Tuning an antibody against a Bacteroidota RNA-binding protein

The surface this antibody covered, on an RNA-binding protein from Bacteroidota, ran across helices, a short strand and the neighbouring loops. It offered hydrophobic side chains to lean against, along with polar side chains and exposed backbone for hydrogen bonds.

The target sequence: MRIHISNLHSNMLESDLQRLFSSYGEVEDVELVRDKLNNRSHGRAYVKMPVSGQAELAVSGLNGMVLQGKKIAVEQVMYDPVPHSSWSHTRDM

The starting antibody Fv: VH: EVQLVESGGGVVQPGGSLRLSCVASGFTFSSYAMNWVRQAPGKGLEWVAFVGSGGIPKYYAESVRGRFTISRDDSKNTVFLQMDSLRPEDTAIYYCAKSSDDGERKQLLSVFDHWGQGTLVTVSS VL: QSALTQPASVSGSPGQSITISCTGTTSDVEDLYYVSWYQQHPGKAPKAIIFDNSKRASGISNRFSGSKFGNTASLTISGLQAEDEADYYCAAPSLSFEYLFGGGTKVTVL

Predicted starting complex, target first:
Amino acid sequence: MRIHISNLHSNMLESDLQRLFSSYGEVEDVELVRDKLNNRSHGRAYVKMPVSGQAELAVSGLNGMVLQGKKIAVEQVMYDPVPHSSWSHTRDM
Amino acid sequence: EVQLVESGGGVVQPGGSLRLSCVASGFTFSSYAMNWVRQAPGKGLEWVAFVGSGGIPKYYAESVRGRFTISRDDSKNTVFLQMDSLRPEDTAIYYCAKSSDDGERKQLLSVFDHWGQGTLVTVSS
Amino acid sequence: QSALTQPASVSGSPGQSITISCTGTTSDVEDLYYVSWYQQHPGKAPKAIIFDNSKRASGISNRFSGSKFGNTASLTISGLQAEDEADYYCAAPSLSFEYLFGGGTKVTVL
């Protein structure tokens, strides 16, 4: 199951997202959407969790959570994302 | 009135194990996240671990990750800290602390509005 | 070293005002927005006095005030009294999902 996260703090790292989601289950891949000119996050990311029940628990547990003053949105997506940054790389590409 | 009572502290050799307990009363325990915070003799405060109101998520300070496990039993109003592979630097008073957020604001790691009196853990050869 | 930097000590005379600073020093706490302050008297458990940067905890005197500007939080104690002599800790959640305490400030009433 692929998960989209938005409204992240610009200093958020992929390792931070790995840690956040790993409490809910196995995380296969984490991709932050970054601006290629300054390598800053656009506040969006994708997380892949292979076990659907764990991914559903993560979505329901994390959606609407306030992190560093920002209310994050966490939702399931049914398609492979088109990278907004040249820094993005996934196995499915 | 909120009360938190820690127990299970003691003296243990390096590499040993201890399990701390904290019994809570005076609030709806199952609605709140719980924490452990430690303070080495003559030192400052160090947050150790967090457990969410549903038993997930769980987060740990880097210094204890892989060695300590936080858990809760809502039927007994109790939070636990299982401490394995103990080291001399784990010597501290361990406080149980209640997070202020009841899930309405969904604030991870909110202020600790109530504290127990602590239990002493000494790791010494 | 510590991601939240506080002075080791601050002193003042009775009736004066003092201010304790707390500065985020890493990208993990660069936007320091959920600052809490804790008071600890010797041999006692800590007590929350300020949360959400500036809100007083229940039962805390209005002599205690908190503020934040940029990456620095401040605790101000006005009308300093002998009972204010204690250790004071700032704290904030980090981007790495840790709760970080400052190193603590010993307040002395002269």
């Amino acid at each position: 199951m692929r998960i989209h996260i938005s409204n992240l703090h610009s200093n958020m790292l992929e390792s931070d997202l790995q840690r956040l989601f790993s409490s809910y289950g196995e995380v296969e891949d984490v991709e932050l959407v970054r601006d290629k000119l300054n390598n800053r996050s656009h506040g969006r990311a994708y997380v892949k969790m292979p076990v659907s029940g764990q991914a559903e628990l993560a979505v329901s547990g994390l959606n609407g959570m306030v992190l560093q003053g920002k209310k994050i949105a966490v939702e399931q997506v049914m398609y492979d994302p088109v990278p907004h940054s040249s820094w993005s790389h996934t196995r499915d590409m | 009135e909120v009360q938190l009572v820690e127990s299970g502290g003691g003296v243990v050799q390096p590499g040993g194990s201890l399990r701390l307990s904290c019994v809570a009363s005076g609030f709806t325990f199952s609605s709140y996240a719980m924490n452990w915070v430690r303070q080495a003799p003559g030192k400052g405060l160090e947050w150790v671990a967090f457990v969410g109101s549903g038993g997930i998520p769980k987060y740990y300070a880097e210094s204890v990750r892989g060695r300590f496990t936080i858990s809760r039993d809502d039927s007994k109003n109790t939070v636990f800290l299982q401490m394995d592979s103990l080291r001399p630097e784990d010597t501290a008073i361990y406080y149980c602390a209640k997070s202020s957020d009841d899930g309405e604001r969904k604030q991870l790691l909110s202020v600790f509005d109530h504290w127990g009196q602590g239990t002493l853990v000494t790791v010494s050869s | 070293q510590s991601a939240l930097t506080q002075p080791a000590s601050v002193s003042g005379s009775p009736g004066q005002s003092i201010t304790i600073s707390c500065t985020g020093t890493t990208s993990d706490v660069e936007d320091l927005y959920y600052v809490s302050w804790y008071q600890q008297h010797p041999g006692k458990a800590p007590k929350a006095i300020i949360f959400d940067n500036s809100k007083r905890a229940s039962g805390i005197s209005n002599r205690f005030s908190g503020s934040k500007f940029g990456n620095t939080a401040s605790l101000t104690i006005s009308g300093l009294q002998a009972e204010d002599e204690a250790d004071y800790y700032c704290a904030a959640p980090s981007l790495s999902f840790e709760y970080l305490f400052g190193g603590g400030t010993k307040v002395t009433v002269l």

All structures and binding outcomes here were predicted by computation, and none was measured. Antibody residues carry HC (heavy chain) or LC (light chain), and residues with neither label belong to the target. Numbering is sequential along each chain. Each trial was compared with the reference, the best design up to that point.

Trial 1 combined HC Y59P, LC D31W and LC Y33L, a change predicted to reduce affinity greatly. HC Tyr59 had rested against Leu20 and Ser23 and hydrogen-bonded to the Leu20 backbone. LC Asp31 had bonded to His9, and LC Tyr33 had covered Gln68 and Gly69. The variant could not be placed reliably on the target, and no single swap could be blamed.

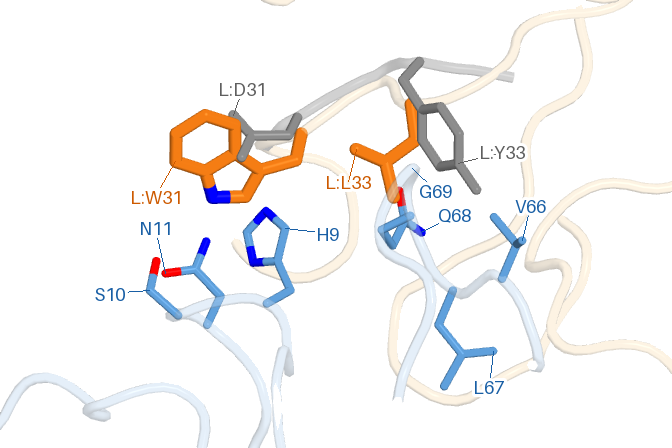
LC D31W and LC Y33L laid onto the reference pose near His9, Gln68 and Gly69, with old side chains gray, new ones orange and target residues blue. Each close-up shows one of several predicted models, with close polar atoms joined by dashes; the text goes by what most predictions agree on, which may be fewer bonds.

Trial 2 made HC Y59R alone, and its predicted effect on affinity was detrimental. No dependable pose emerged. Tyrosine's flat ring and hydroxyl probably suited the helix at Leu20 and Ser23 better than a flexible, positive side chain, particularly with Arg19 nearby.

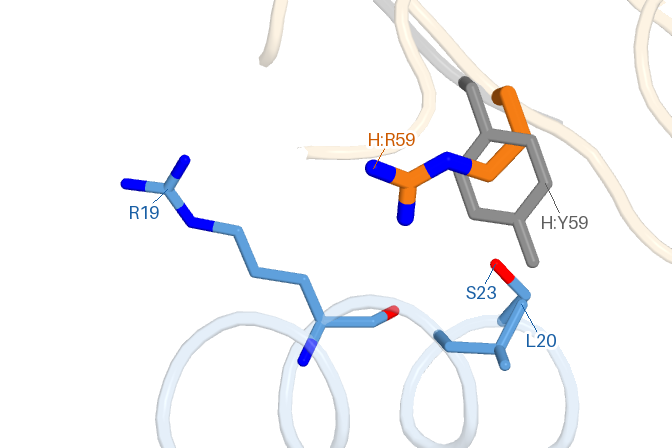
HC Y59R beside Arg19, Leu20 and Ser23.

Trial 3 set HC R105Y, LC Y33K and LC F97Y against the reference, and predicted binding was far inferior. HC Arg105 had only grazed Val66, whereas LC Phe97 had sat among Met12, Asp16, Leu20 and Leu67. Adding a hydroxyl to that largely oily patch may have been costly, as may losing the LC Tyr33 ring, but the new pose was too uncertain to tell.

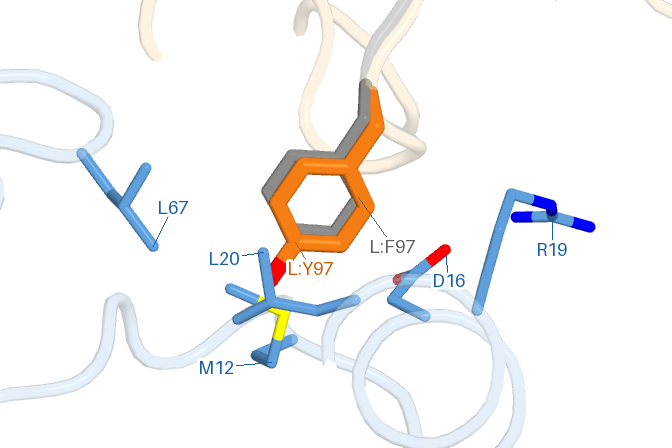
LC F97Y laid onto the reference pose among Met12, Asp16, Leu20 and Leu67.

Trial 4 examined HC R105S, LC S27G and LC D31W, and the result was a predicted loss in binding. The LC Ser27 backbone had bonded to Asn11, near the contact between LC Asp31 and His9. Glycine could have loosened this loop, or tryptophan crowded it, though without a trustworthy pose both remained guesses.

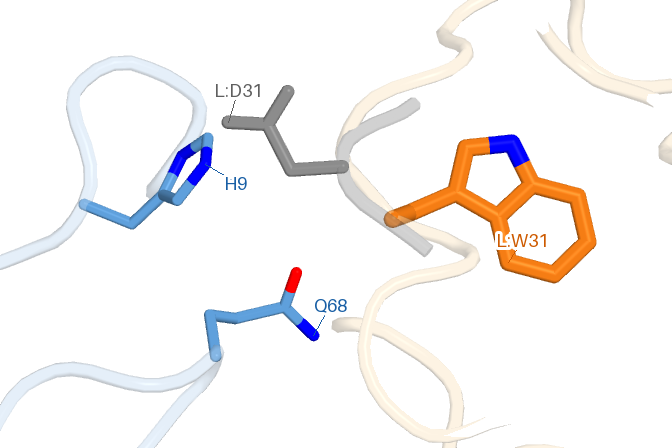
LC D31W near His9 and Gln68.

Trial 5, HC L109F, was predicted to enhance affinity. Neither leucine nor phenylalanine kept in contact with the target from this position in CDR-H3, the third HC binding loop, so contacts did not explain the gain. The swap was carried forward.

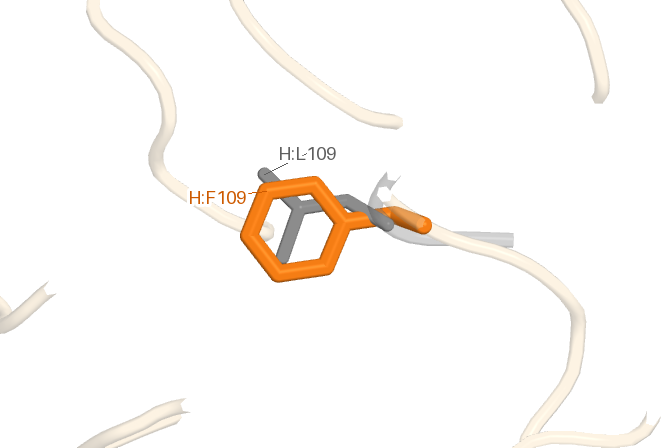
HC L109F, with no target residue close enough to draw.

Trial 6 introduced LC P93D in CDR-L3, and the expected effect on affinity was beneficial. The backbone at this position bonded to Gln68 both before and after. Elsewhere, HC Lys106 gained a hydrogen bond to the Gly61 backbone, HC Arg65 settled against Arg19 and LC Asp31 against His9, while LC Tyr34 left Val66. Replacing a rigid proline may have let the interface adjust. The swap joined the reference.

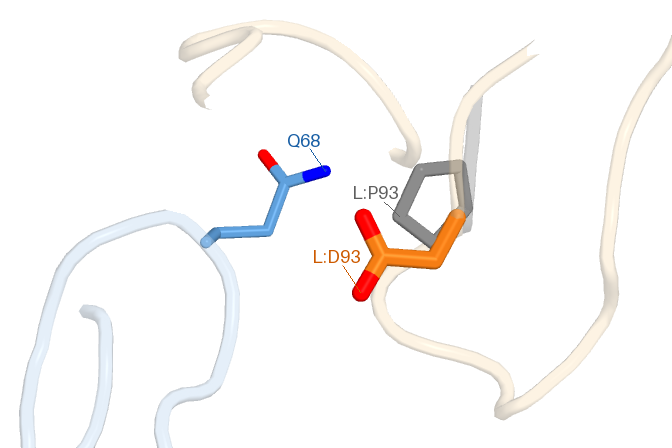
LC P93D beside Gln68.

Trial 7 compared HC I56K with the reference, and its modelled binding was far inferior. This CDR-H2 isoleucine had leaned on Tyr24, but lysine only brushed Ser23 and Tyr24. LC Asp31 also lost a backbone bond to Gln68, and LC Tyr33 lost contact with Val66, although HC Lys106 gained contact with Met65. The Tyr24 ring apparently favored a substantial hydrophobic partner.

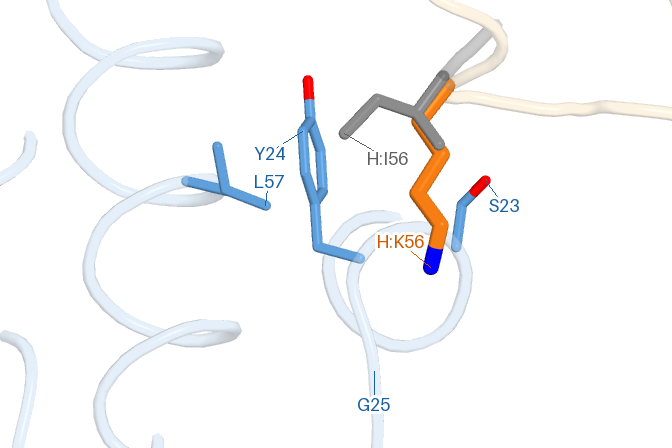
HC I56K near Ser23, Tyr24 and Leu57.

Trial 8 tested HC P57S, HC Y59G and LC L95F, giving a large predicted loss in binding. HC Pro57 had touched Tyr24, and LC Leu95 had nestled against His9, Asn11 and Gln68. No reliable pose was found. Removing HC Tyr59 was a plausible contributor given trial 2, but the swaps were not separated.

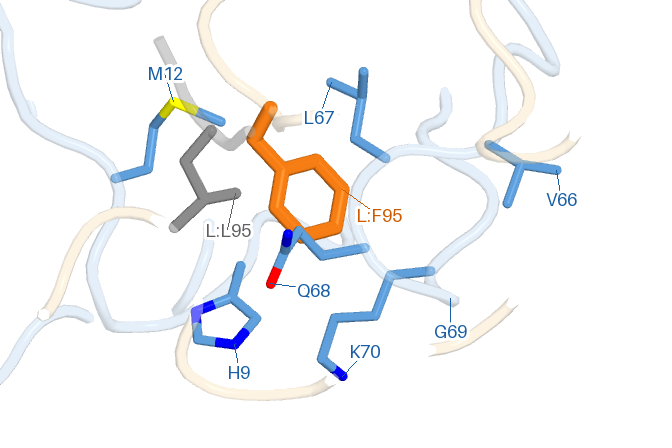
LC L95F laid onto the reference pose near His9, Met12 and Gln68.

Trial 9 brought together HC I56V, LC D28N and LC S96T, a change computed to reduce affinity sharply. The shorter valine no longer reached Tyr24, and LC Asn28 lacked the backbone bond that aspartate had made to Gln68. LC Thr96 skimmed Asp16 and Arg19 much as serine had. The lost Tyr24 contact echoed trial 7, suggesting that reach mattered as well as hydrophobicity, though the other swaps may have contributed.

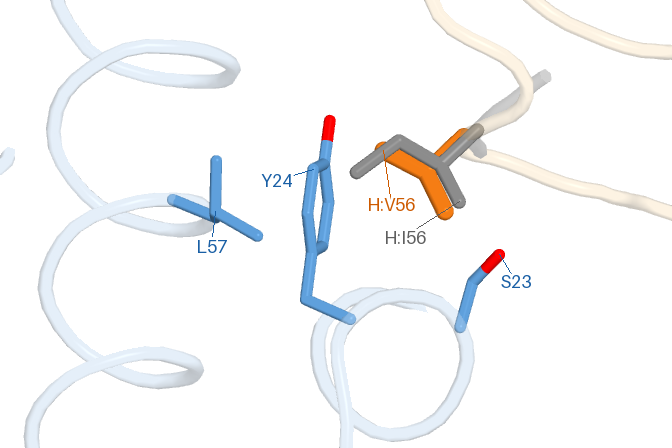
HC I56V near Ser23, Tyr24 and Leu57.

Trial 10 made LC Y33D, with a detrimental effect on predicted affinity. The CDR-L1 tyrosine had spanned Val66, Gln68 and Gly69, while aspartate scarcely reached Gly69. HC Lys106 also lost its bond to Gly61, and new contacts elsewhere with Met65 and Gln68 did not compensate. A small charged group seemed a poor substitute for a broad ring over this strand and loop.

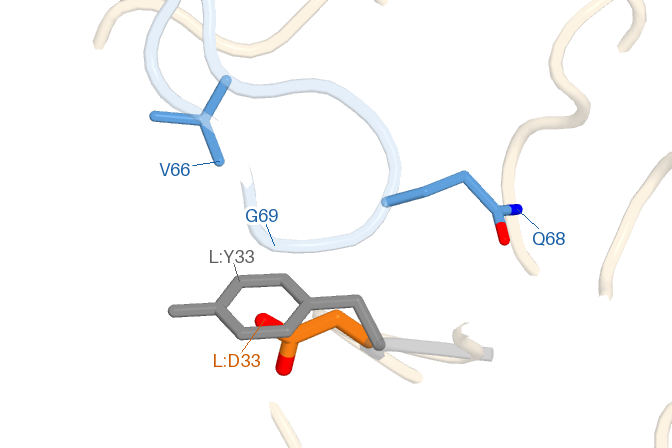
LC Y33D beside Val66, Gln68 and Gly69.

Trial 11 set HC F112L against the reference, and computed binding was inferior. Neither residue had lasting contact with the target. The phenylalanine may have supported the base of CDR-H3, but the interface contacts offered no explanation.

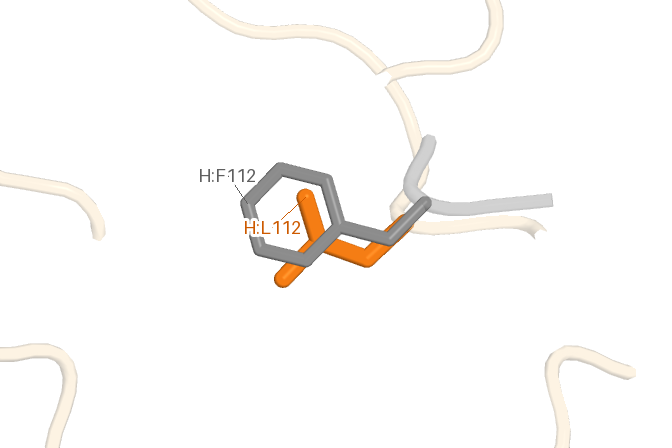
HC F112L, with no target residue near enough to show.

Trial 12 examined HC S53N, HC R105V and LC F97V, and the result was a predicted gain in binding. HC Asn53, like the serine, made no sustained target contact. HC Val105 lay against Val66, where arginine had found no steady hold, and HC Lys106 and HC Leu108 both gained contact with Met65. LC Val97 kept Leu20 but gave up the phenylalanine's contacts with Met12, Asp16 and Leu67. Better hydrophobic contact along the strand may have outweighed that retreat, though no swap could be credited alone. All three were carried forward.

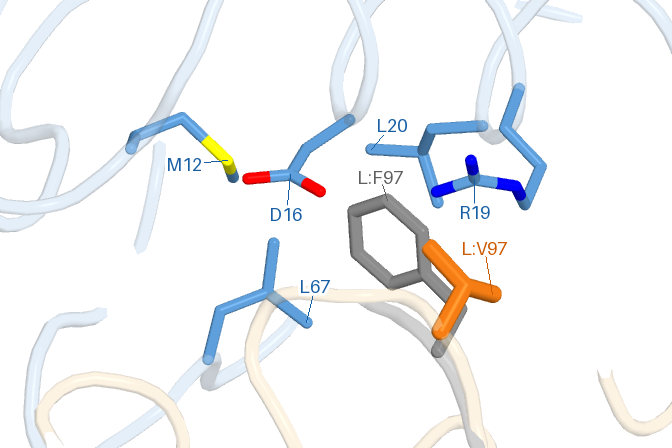
LC F97V among Met12, Asp16, Arg19, Leu20 and Leu67.

Trial 13, LC L95V, was predicted to be neutral for affinity. Valine retained His9, Asn11 and Met12 but let go of Gln68, as did the backbone bond from LC Asp31. In possible compensation, LC Asp93 bonded to the Gln68 backbone, HC Gln107 met Val66 and HC Leu108 met Leu67. The reference kept its leucine.

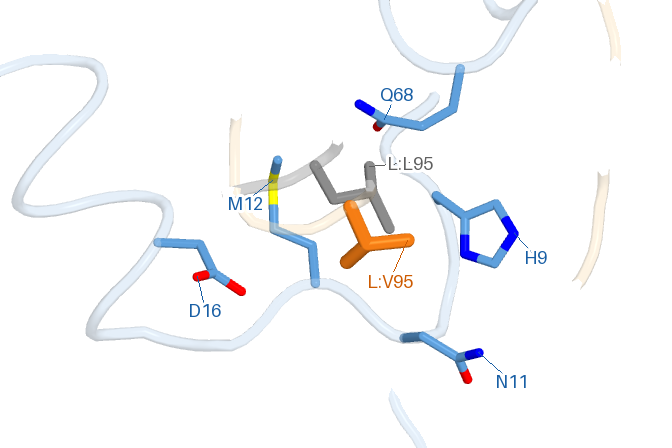
LC L95V near His9, Asn11, Met12 and Gln68.

Trial 14 combined HC K106F, LC L32Y and LC L95Y, and the expected effect on affinity was severely detrimental. HC Lys106 had hydrogen-bonded to the backbone of Ser60, Gly61 and Asn63. Phenylalanine kept the Met65 contact and the backbone pairing with Val66, but its ring could not donate those bonds. LC Tyr32 stayed marginal to the interface, and LC Tyr95 lost Gln68. Bonds from LC Ser27 and LC Glu30 to Asn11, and from LC Asp93 to Gln68, also disappeared, although CDR-H3 gained contacts with Val66 and Leu67. Lysine's amine suits the exposed carbonyls at a helix end, so its loss was a likely contributor, but it was not tested alone.

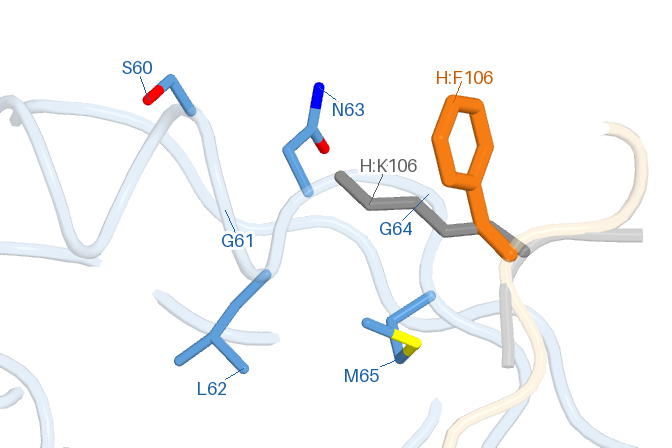
HC K106F beside the target stretch from Ser60 to Met65.

Trial 15 compared LC D31K with the reference, and predicted binding was essentially indistinguishable. Lysine gave up the hydrogen bond to His9 and the backbone bond to Gln68, retaining only a glancing touch on Gln68. Those bonds apparently added little net benefit, perhaps because water could replace them. Aspartate stayed.

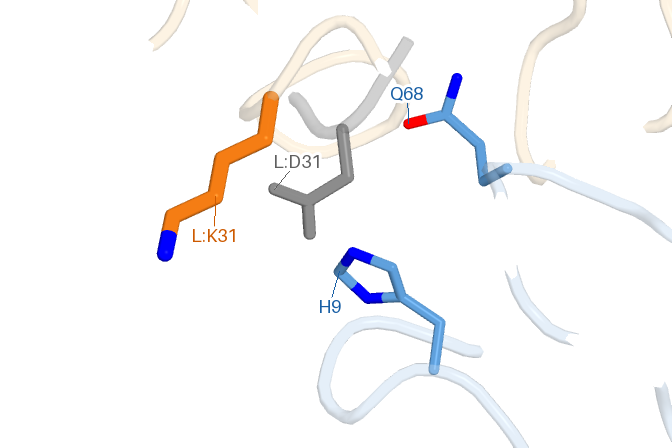
LC D31K near His9 and Gln68.

Trial 16 tested HC A33G in CDR-H1, yielding a gain in modelled binding. Neither residue held onto the target directly. However, HC Leu108 gained contact with Leu67, LC Asp31 settled against Gln68, and the LC Leu32 backbone bonded to Gln68. Removing a methyl group may have given the loops room to seat differently. The swap was kept.

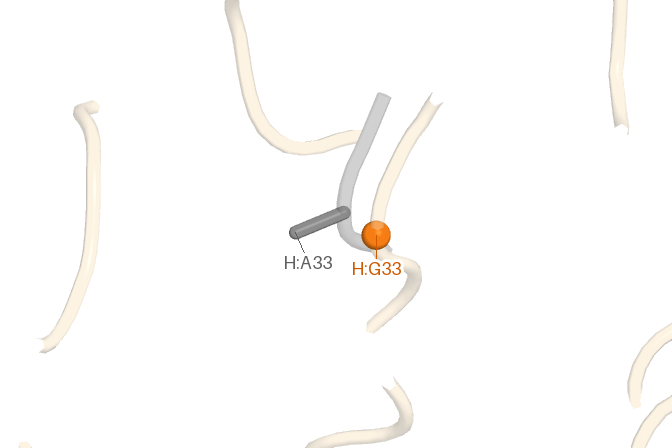
HC A33G, with no target residue within drawing range.

Trial 17, LC D28S, was computed to leave affinity about the same. By then LC Asp28 only grazed Gln68, and serine did likewise, suggesting that the charge mattered little here. The reference was unchanged.

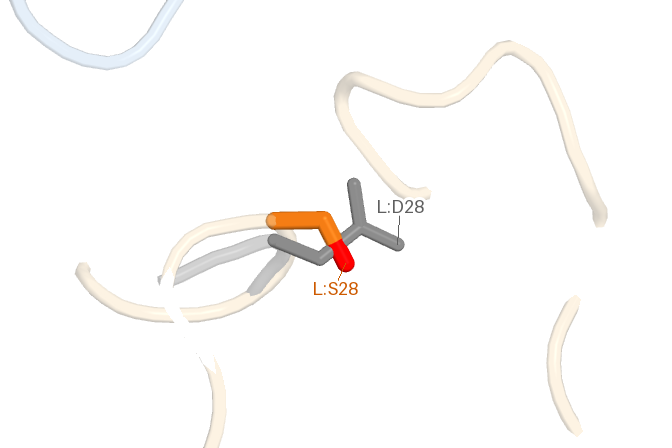
LC D28S, with no target residue close enough to appear.

Trial 18 introduced LC D93H, and the predicted effect on affinity was strongly detrimental. Its backbone bond to Gln68 survived, but HC Leu108 lost Leu67 and LC Leu32 lost its bond to Gln68. LC Tyr34 returned to Val66, a contact it had also made when LC position 93 was proline. This suggested that the benefit in trial 6 involved aspartate's own size or charge, beyond simply removing proline.

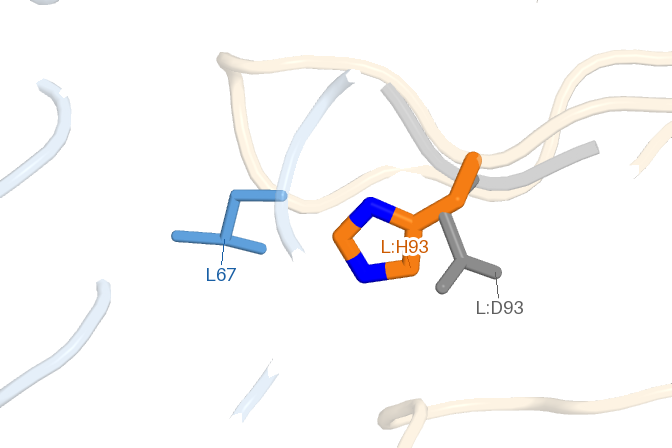
LC D93H near Leu67.

The best design overall was the one from trial 16, carrying HC A33G, HC S53N, HC R105V, HC L109F, LC P93D and LC F97V. It was predicted to bind far better than the start, and its interface was modelled with confidence.

The final sequences: VH: EVQLVESGGGVVQPGGSLRLSCVASGFTFSSYGMNWVRQAPGKGLEWVAFVGNGGIPKYYAESVRGRFTISRDDSKNTVFLQMDSLRPEDTAIYYCAKSSDDGEVKQLFSVFDHWGQGTLVTVSS VL: QSALTQPASVSGSPGQSITISCTGTTSDVEDLYYVSWYQQHPGKAPKAIIFDNSKRASGISNRFSGSKFGNTASLTISGLQAEDEADYYCAADSLSVEYLFGGGTKVTVL

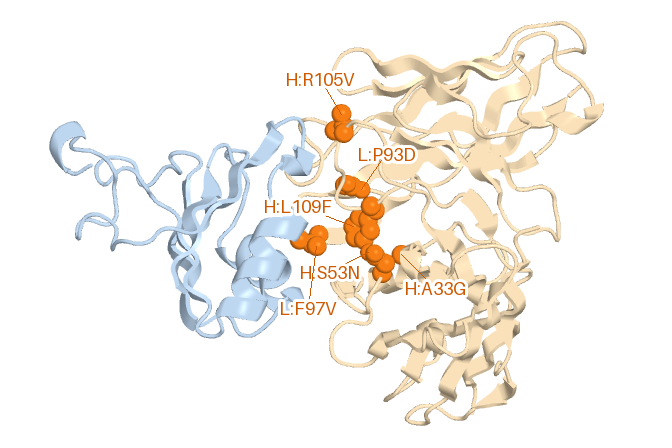
The whole final complex, with the target pale blue, the antibody pale orange and the side chains that differ from the start as orange spheres.

Along the target's helix at Leu20, Ser23 and Tyr24, the predictions favored an aromatic hydrogen-bond donor at HC 59 and a hydrophobic side chain with isoleucine's reach at HC 56. On the strand from Met65 to Leu67, the favored design placed hydrophobic HC Val105 and HC Leu108, while HC Lys106 paired with the Val66 backbone and offered its amine to the nearby helix end. On the other side, the predictions favored a broad ring at LC 33 over Val66 and Gly69, aspartate at LC 93, and leucine or valine at LC 95 against His9, Asn11 and Met12. Valine sufficed at LC 97, at least alongside its companion swaps.

Away from direct contact, the predictions preferred glycine at HC 33 and phenylalanine at HC 109 and HC 112. At the interface, they tolerated serine at LC 28 and lysine at LC 31. The clearest swaps to avoid were lysine at HC 56, arginine at HC 59 and aspartate at LC 33, each of which traded a close-fitting uncharged side chain for a charged one, together with histidine at LC 93.